Side-chain recognition of a Nocardia recombinase protein by an antibody Fv

A surface that mixes hydrophobic side chains, charged groups and exposed backbone poses a chemical problem: a binder must cover the nonpolar parts while replacing the hydrogen bonds that polar groups lose when water is displaced. The target here, a resolvase/invertase-type recombinase catalytic domain-containing protein from Nocardia, presents such a surface on two helical segments and the nearby loops.

Target sequence: MDAVGVVSVDLTEDIGAKLPILDRIAAQHGVSIADVLTIDPGEQGWVFRLLERVNVLGAHAVVVESFEHVHGLERAVTGVADLHSLFGSVRYAGYGAGHTRPSAAGEGTGL

Starting Fv: VH: EVTLKESGPALVKPTQTLTLTCTFSGFSLNTPDVGVGWIRQPPGKALEWLANIYSNDDKYYNPSLKNRLTISKDTSKNQVVLTMTNMDPVDTATYYCARIVFDDEDVWGQGTMVTVSS VL: DIQMTQSPSSLSASVGDRVTITCLASEDVSLFLAWYQQKPGKAPKLLIYAAKALASGVPSRFSGSGSGTDYTLTISSLQPEDFATYYCQQFSLSSLTFGGGTKVEIK

The predicted pose of the binder on its target:
Amino acid sequence: MDAVGVVSVDLTEDIGAKLPILDRIAAQHGVSIADVLTIDPGEQGWVFRLLERVNVLGAHAVVVESFEHVHGLERAVTGVADLHSLFGSVRYAGYGAGHTRPSAAGEGTGL
Amino acid sequence: EVTLKESGPALVKPTQTLTLTCTFSGFSLNTPDVGVGWIRQPPGKALEWLANIYSNDDKYYNPSLKNRLTISKDTSKNQVVLTMTNMDPVDTATYYCARIVFDDEDVWGQGTMVTVSS
Amino acid sequence: DIQMTQSPSSLSASVGDRVTITCLASEDVSLFLAWYQQKPGKAPKLLIYAAKALASGVPSRFSGSGSGTDYTLTISSLQPEDFATYYCQQFSLSSLTFGGGTKVEIK
Repeated sequence: MDAVGVVSVDLTEDIGAKLPILDRIAAQHGVSIADVLTIDPGEQGWVFRLLERVNVLGAHAVVVESFEHVHGLERAVTGVADLHSLFGSVRYAGYGAGHTRPSAAGEGTGL
Repeated sequence: EVTLKESGPALVKPTQTLTLTCTFSGFSLNTPDVGVGWIRQPPGKALEWLANIYSNDDKYYNPSLKNRLTISKDTSKNQVVLTMTNMDPVDTATYYCARIVFDDEDVWGQGTMVTVSS
Repeated sequence: DIQMTQSPSSLSASVGDRVTITCLASEDVSLFLAWYQQKPGKAPKLLIYAAKALASGVPSRFSGSGSGTDYTLTISSLQPEDFATYYCQQFSLSSLTFGGGTKVEIK
């Protein structure tokens, strides 16, 4: 299962140093990082760009070092994927009663 | 707790300019991709989006109304102001302000009814 | 400019019925779609965002489906409190577009 790693530039001086940390978090949750997106919280549209990338990749998760990297928009991310950090996780909101998360063959039911 | 409240006149004469203020609390307009917007609803009719404003002062307007609308903010007062020129009786509606964000924390004000009549 | 075509414009149903409402976008909205419920005299209430994600506190009898241009809201077993008007909405940074609404009335 694929994930998108996210690093916010205002919280990180060395993106390369964060990649092993994100890989460890991903492994703990049974996902692998397929791409890493750097975001600038001062730039409009970063949330939409992230969510579009998650959708295009068919990713099941977003992985961050801490939720600060998504700047309070955890629930935007969980509209399309699980969100994992060192300190906790928030589940994808599409798992309501009567729904199952599709594996590779979902057709109009969750990601 | 996030709240928004609309204020402004209940009655406006045709051709006048309507000014509505949205006062909000429980969040600040300082995060990209989080904005405040205005939506209206004529009695018995569908919701119609009017305008959004974001923390960087980016503004977006409904194309069919953009020549009549101006949105602005005062971040220090947690206020967003909408003006709509050349009011007409067809503009009679309930006007809502809302926090505009792509998540499950969608919050709307209670709405304010504006009647445009001679 | 994205157009949202919602159907039906109204329907009559009984408690316990399965209700399906459709929303057709004029272009691919890539899951940036929400569903709202509105009762008379009240502000709209978010039911579903990102096409399929249930908003907090929304009963599980509500579900969303679809992708690309075609989206559906389903109420699996209609309850008395579900008689309301439902709107789909496309959401982007630069615009919001609502469907025309579907009024669900008691039969």

All structures and effects on binding are computed estimates, untested by experiment. Numbering is sequential along each chain, with no antibody numbering scheme applied. Binder residues carry the label VH or VL, and unlabeled residues belong to the target.

At the outset, VH meets the stretch from Pro41 to Val47 and the region around Arg75, VL reaches Gly79 and Ala93, and both chains contact Phe48 and Leu51. Each step compares one mutation with the current lead, the best design so far.

Step 1. Predicted binding under VH T31Y is preserved. Neither threonine nor tyrosine at this CDR-H1 position keeps a steady contact with the target, so the added ring appears to contribute nothing. The starting design remains the lead.

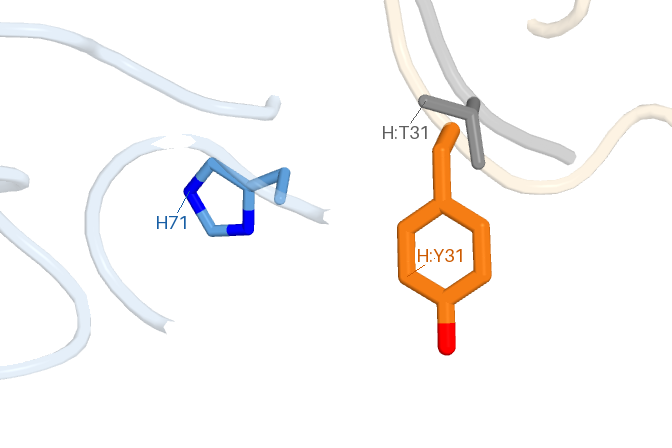
VH T31Y near target His71, with the old side chain in gray, the new one in orange and the target in blue. Each close-up shows one of several predicted models, with close polar atoms joined by dashes; only those that persist from model to model count as bonds in the text.

Step 2. With VH S55T, modeled binding comes out about equal to the current lead. The CDR-H2 serine only grazes Gln44, and threonine makes no lasting contact. VH Asp33 gains a hydrogen bond to Gln44 without evident net benefit, and serine stays.

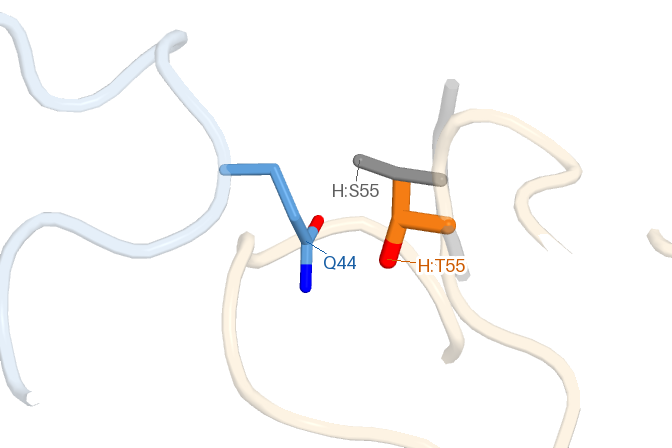
VH S55T beside target Gln44.

Step 3. On this prediction, VL L31P would make binding much stronger. Leucine in CDR-L1 scarcely reaches Asn55, whereas proline rests against both Asn55 and Val80, spanning the two helices. VL Ser30 also gains a hydrogen bond to Asn55, and VH Asp33 a contact with Phe48. The compact ring may fit better while holding its loop in a useful conformation. This variant becomes the current lead.

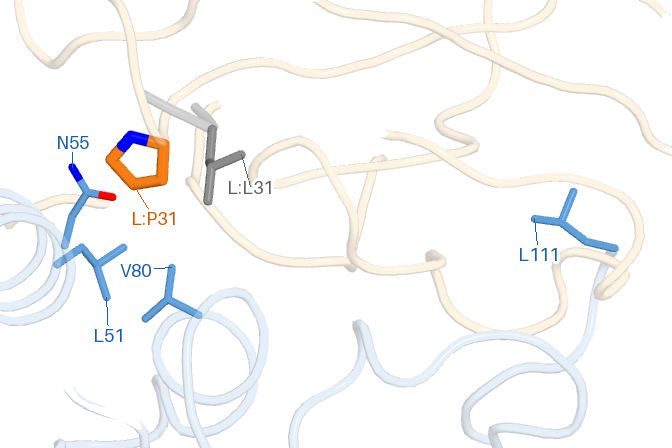
VL L31P with target Leu51, Asn55 and Val80.

Step 4. Predicted binding under VH D104F is severely impaired. The CDR-H3 aspartate lies against Arg75 and forms a salt bridge with it, while the phenylalanine variant has no reliable modeled pose. Lost charge pairing and added bulk are both plausible causes, and aspartate is retained.

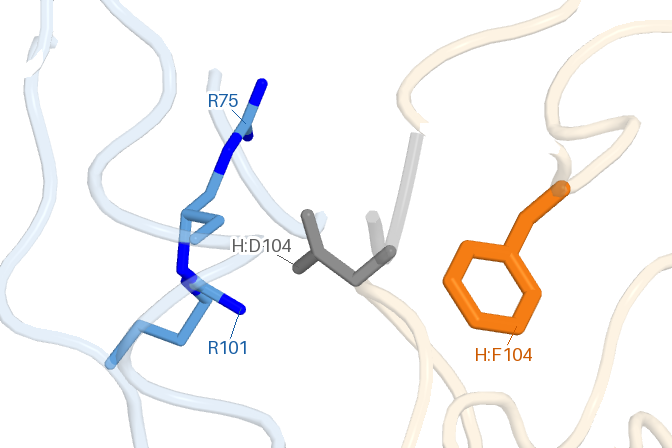
VH D104F laid onto the earlier pose, with target Arg75 and Arg101.

Step 5. With VL A53M, computed binding comes out far weaker than for the current lead. The CDR-L2 alanine fits against Gly79 and Ala93, small residues that allow a close approach. The methionine variant cannot be placed with confidence, possibly because its longer side chain finds no room.

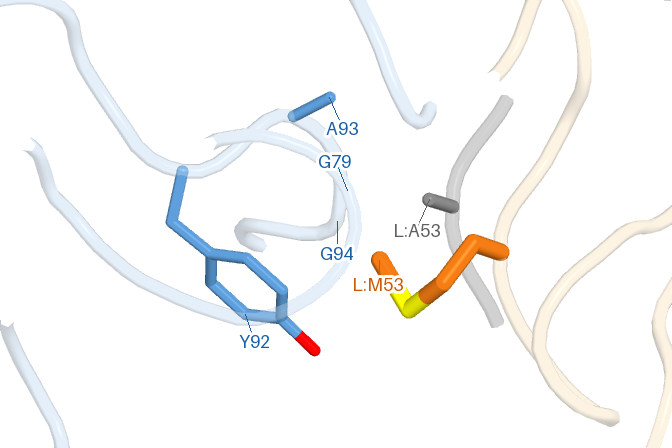
VL A53M with target Gly79, Tyr92, Ala93 and Gly94.

Step 6. On this prediction, VH Y54K would make binding much weaker. The CDR-H2 tyrosine lies against Gln44, and with lysine the arrangement of the complex is uncertain. A flexible, charged chain is probably a poor substitute for the broad surface that a ring offers glutamine.

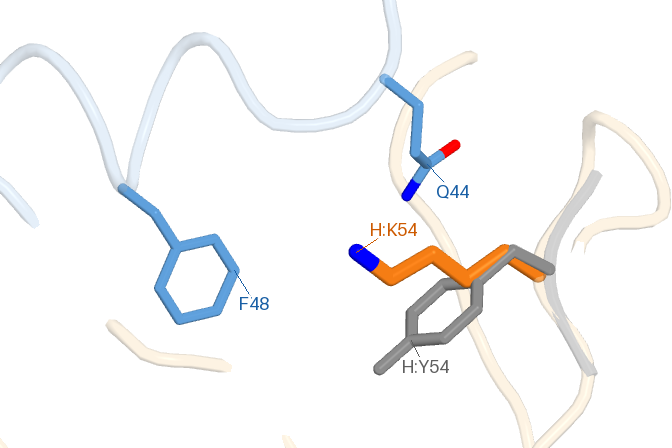
VH Y54K superimposed on the earlier pose, with target Gln44 and Phe48.

Step 7. Binding under VH D33F is predicted to be greatly impaired. This CDR-H1 aspartate hydrogen-bonds to Gln44 and to the backbone of Gly45, Trp46 and Val47, where a helix begins. Backbone NH groups in a first helical turn lack partners within the helix and welcome a carboxylate. Phenylalanine cannot supply such bonds, which may be why no dependable pose emerges.

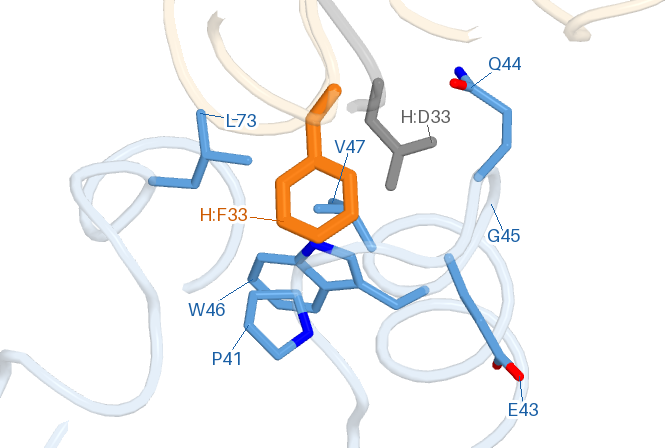
VH D33F laid onto the earlier pose, with target Gln44, Gly45, Trp46 and Val47.

Step 8. With VL S56G, modeled binding comes out weaker than for the current lead. Neither residue at this CDR-L2 position touches the target steadily, although VH Asp33 loses its contact with Phe48. Local contacts do not explain the result; a more flexible loop is one possibility.

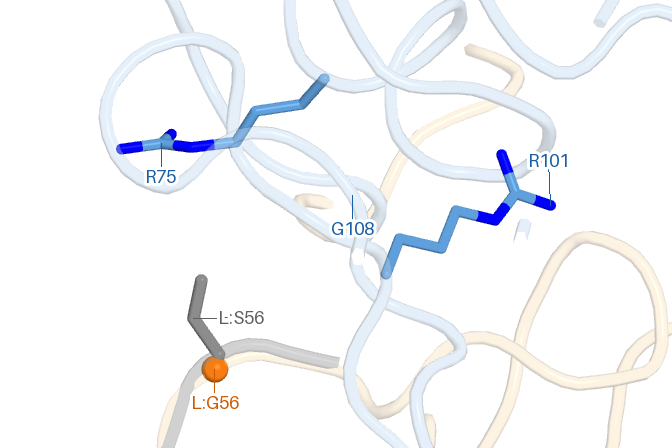
VL S56G with target Arg75, Arg101 and Gly108.

Step 9. VL L93G is expected to make binding much weaker. The CDR-L3 leucine contacts Gln44 and joins the aromatic binder residues gathered around Phe48. The glycine variant yields no trustworthy pose, suggesting that this nonpolar cover matters, though greater backbone freedom could also contribute.

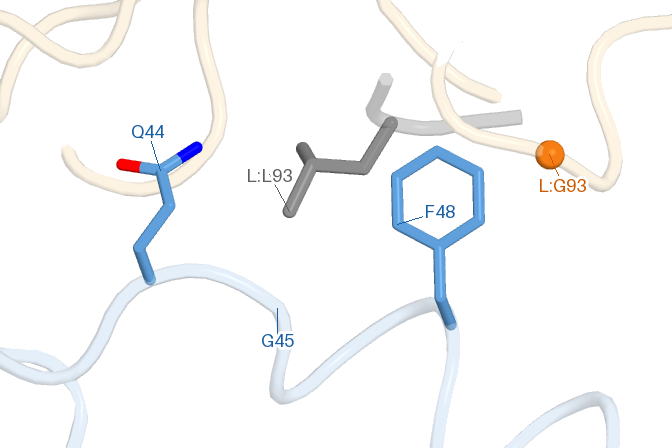
VL L93G placed on the earlier pose, with target Gln44, Gly45 and Phe48.

Step 10. Computed binding under VH D33T is sharply impaired. The variant has no well-defined pose to compare with aspartate's hydrogen-bond network. Threonine is polar, but one neutral hydroxyl probably cannot serve the backbone from Gly45 to Val47 as a carboxylate does.

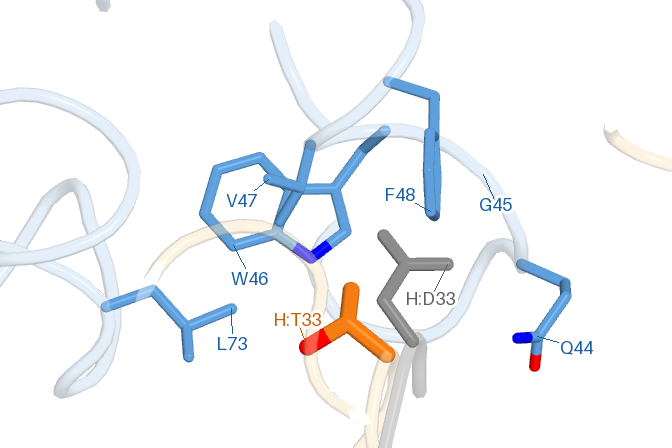
VH D33T laid onto the earlier pose, with target Gln44 through Phe48.

Step 11. With VH D33E, predicted binding comes out about level with the current lead. Glutamate keeps the hydrogen bonds to the Gly45 and Trp46 backbone, gives up those to Gln44 and Val47, and trades packing against Phe48 for Trp46 and Leu73. An extra methylene seems tolerable when the carboxylate remains. The lead keeps aspartate.

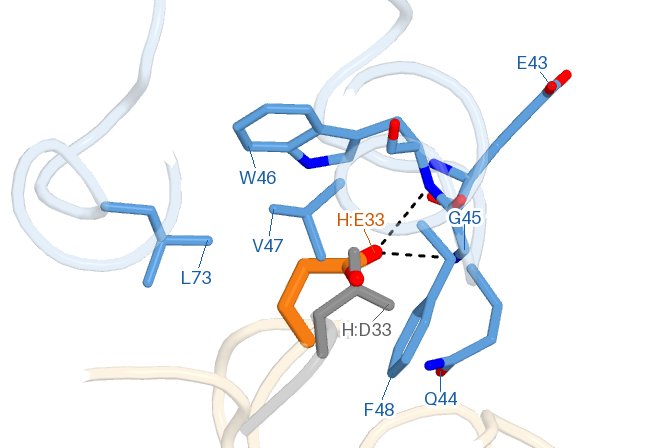
VH D33E with target Gly45, Trp46, Val47 and Leu73.

Step 12. On this prediction, VH D103S would make binding stronger. Both aspartate and serine at this CDR-H3 position sit against Arg75 and Ala76, so the contacts leave the gain unexplained. The aspartate makes no salt bridge, and a small neutral residue may cost less to withdraw from water. The mutation joins VL L31P in the current lead.

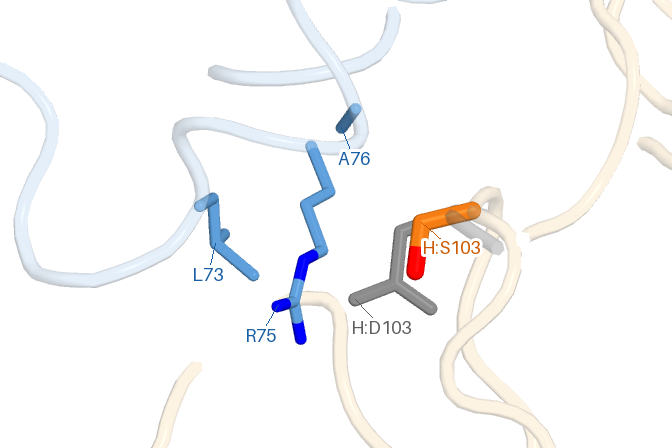
VH D103S with target Leu73, Arg75 and Ala76.

Step 13. Modeled binding under VH T31I is essentially preserved. Isoleucine brushes His71 and Leu73, where threonine has no steady partner. A backbone hydrogen bond to Gln44 passes from VH Asp33 to VH Pro32, VH Tyr60 also bonds to Gln44, and VH Asp33 leaves Phe48. These changes appear to balance, and the mutation is not carried forward.

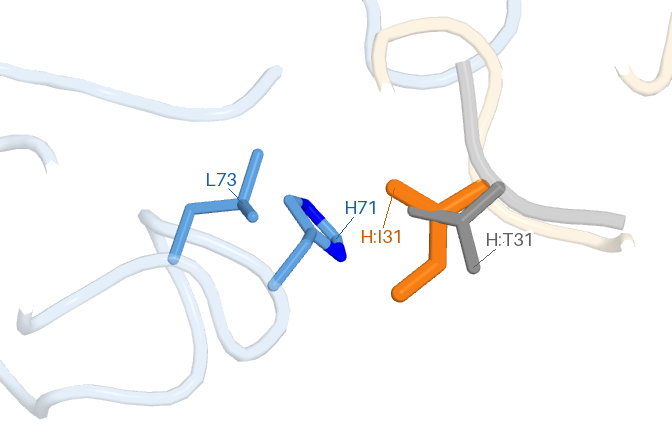
VH T31I beside target His71 and Leu73.

Step 14. With VH D104N, computed binding comes out weaker than for the current lead. Both residues lie against Arg75, but in the variant VH Ser103 loses Arg75 and Ala76, and VH Phe102 exchanges Phe48 for Ala76. Although the aspartate shows no salt bridge in this lead, its charge may still help position CDR-H3.

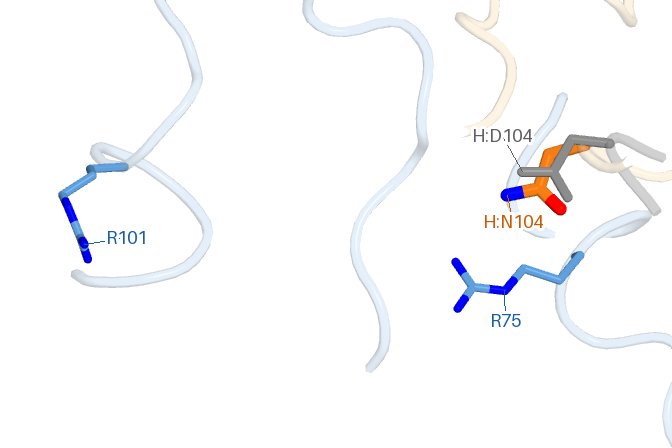
VH D104N with target Arg75 and Arg101.

Step 15. On this prediction, VL A53Y would make binding far weaker. Tyrosine meets Val80 and Tyr92 instead of Gly79 and Ala93, and the Fv shifts on the target. Other contacts form, but VL Ser30 loses its hydrogen bond to Asn55 and VL Pro31 parts from Val80. As with methionine, the likely difficulty is bulk at a point of close approach.

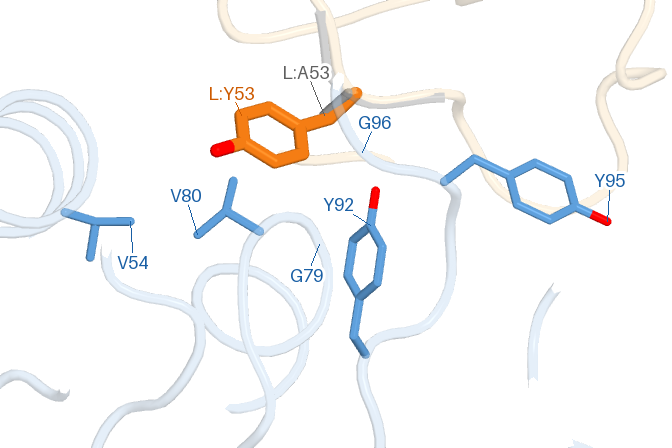
VL A53Y with the old binder laid onto the new pose, showing target Gly79, Val80 and Tyr92.

Step 16. Predicted binding under VH D33I is severely impaired. The isoleucine variant settles into no convincing pose. Its branched hydrocarbon side chain cannot accept the hydrogen bonds that aspartate receives, and would presumably leave the start of the helix covered but unsatisfied.

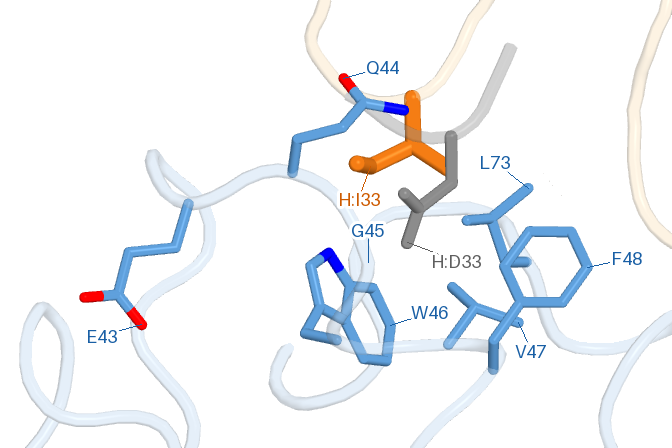
VH D33I superimposed on the earlier pose, with target Glu43 through Phe48.

Step 17. With VH D33N, modeled binding comes out far weaker than for the current lead. Asparagine touches Trp46 and Leu73 but keeps only the hydrogen bond to the Gly45 backbone, while VH Phe102 loses Leu51. Because it nearly matches aspartate in size, the loss points to a need for negative charge and two accepting oxygens.

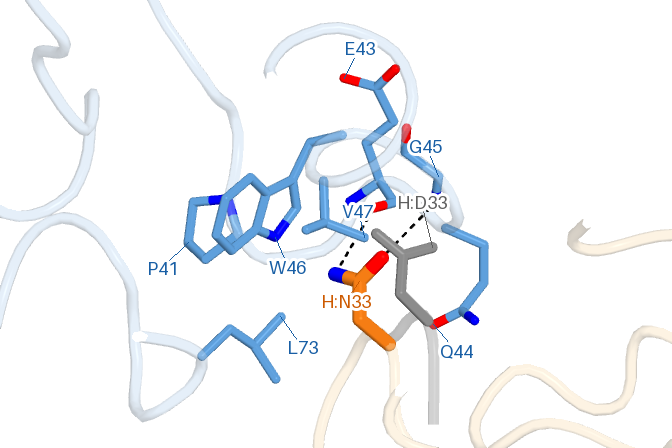
VH D33N with target Gly45, Trp46, Val47 and Leu73.

Step 18. VH D33G is expected to make binding much weaker. Glycine makes none of aspartate's hydrogen bonds and only skims Trp46, Val47 and Leu73. VH Pro32 moves from Gly42 to Pro41 and VH Phe102 reaches Val47, but this packing apparently cannot replace the polar network.

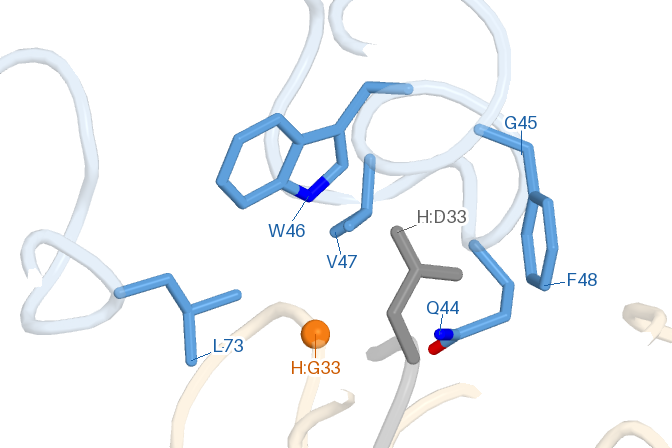
VH D33G with target Gly45, Trp46, Val47 and Leu73.

The best design overall is the lead from step 12, carrying VL L31P and VH D103S. It is predicted to bind far more strongly than the starting Fv, and its interface is modeled with confidence.

Final Fv: VH: EVTLKESGPALVKPTQTLTLTCTFSGFSLNTPDVGVGWIRQPPGKALEWLANIYSNDDKYYNPSLKNRLTISKDTSKNQVVLTMTNMDPVDTATYYCARIVFSDEDVWGQGTMVTVSS VL: DIQMTQSPSSLSASVGDRVTITCLASEDVSPFLAWYQQKPGKAPKLLIYAAKALASGVPSRFSGSGSGTDYTLTISSLQPEDFATYYCQQFSLSSLTFGGGTKVEIK

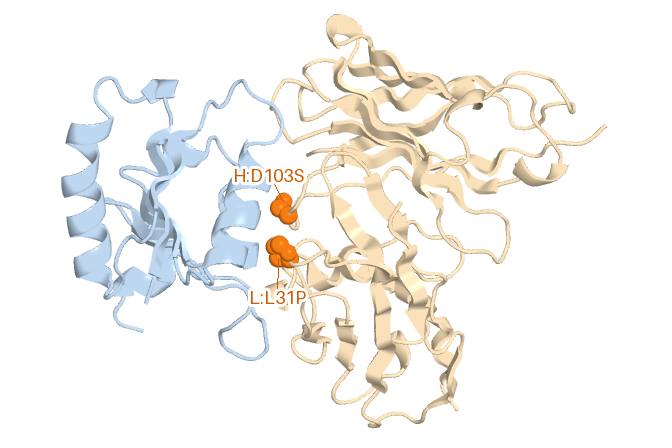
The whole final complex, with the target in pale blue, the binder in pale orange and the side chains of VL Pro31 and VH Ser103 as orange spheres.

For this target, the predictions favor a carboxylate at VH 33, facing the backbone from Gly45 to Val47; of the replacements tried for aspartate, only glutamate serves. They favor nonpolar cover around Phe48, where VL Leu93 works alongside VH Phe102, VL Phe32 and VL Phe91, although the three rings are not tested by mutation. Proline at VL 31 suits Asn55 and Val80, and tyrosine at VH 54 suits Gln44. Near Arg75, the preferred pairing is a small neutral serine at VH 103 with an acidic residue at VH 104, while Gly79 and Ala93 call for a small side chain at VL 53.

The changes tried at VH 31 and VH 55 matter little. The predictions argue against neutral residues at VH 33 or VH 104, bulk at VL 53, lysine at VH 54, and glycine at VL 56 or VL 93.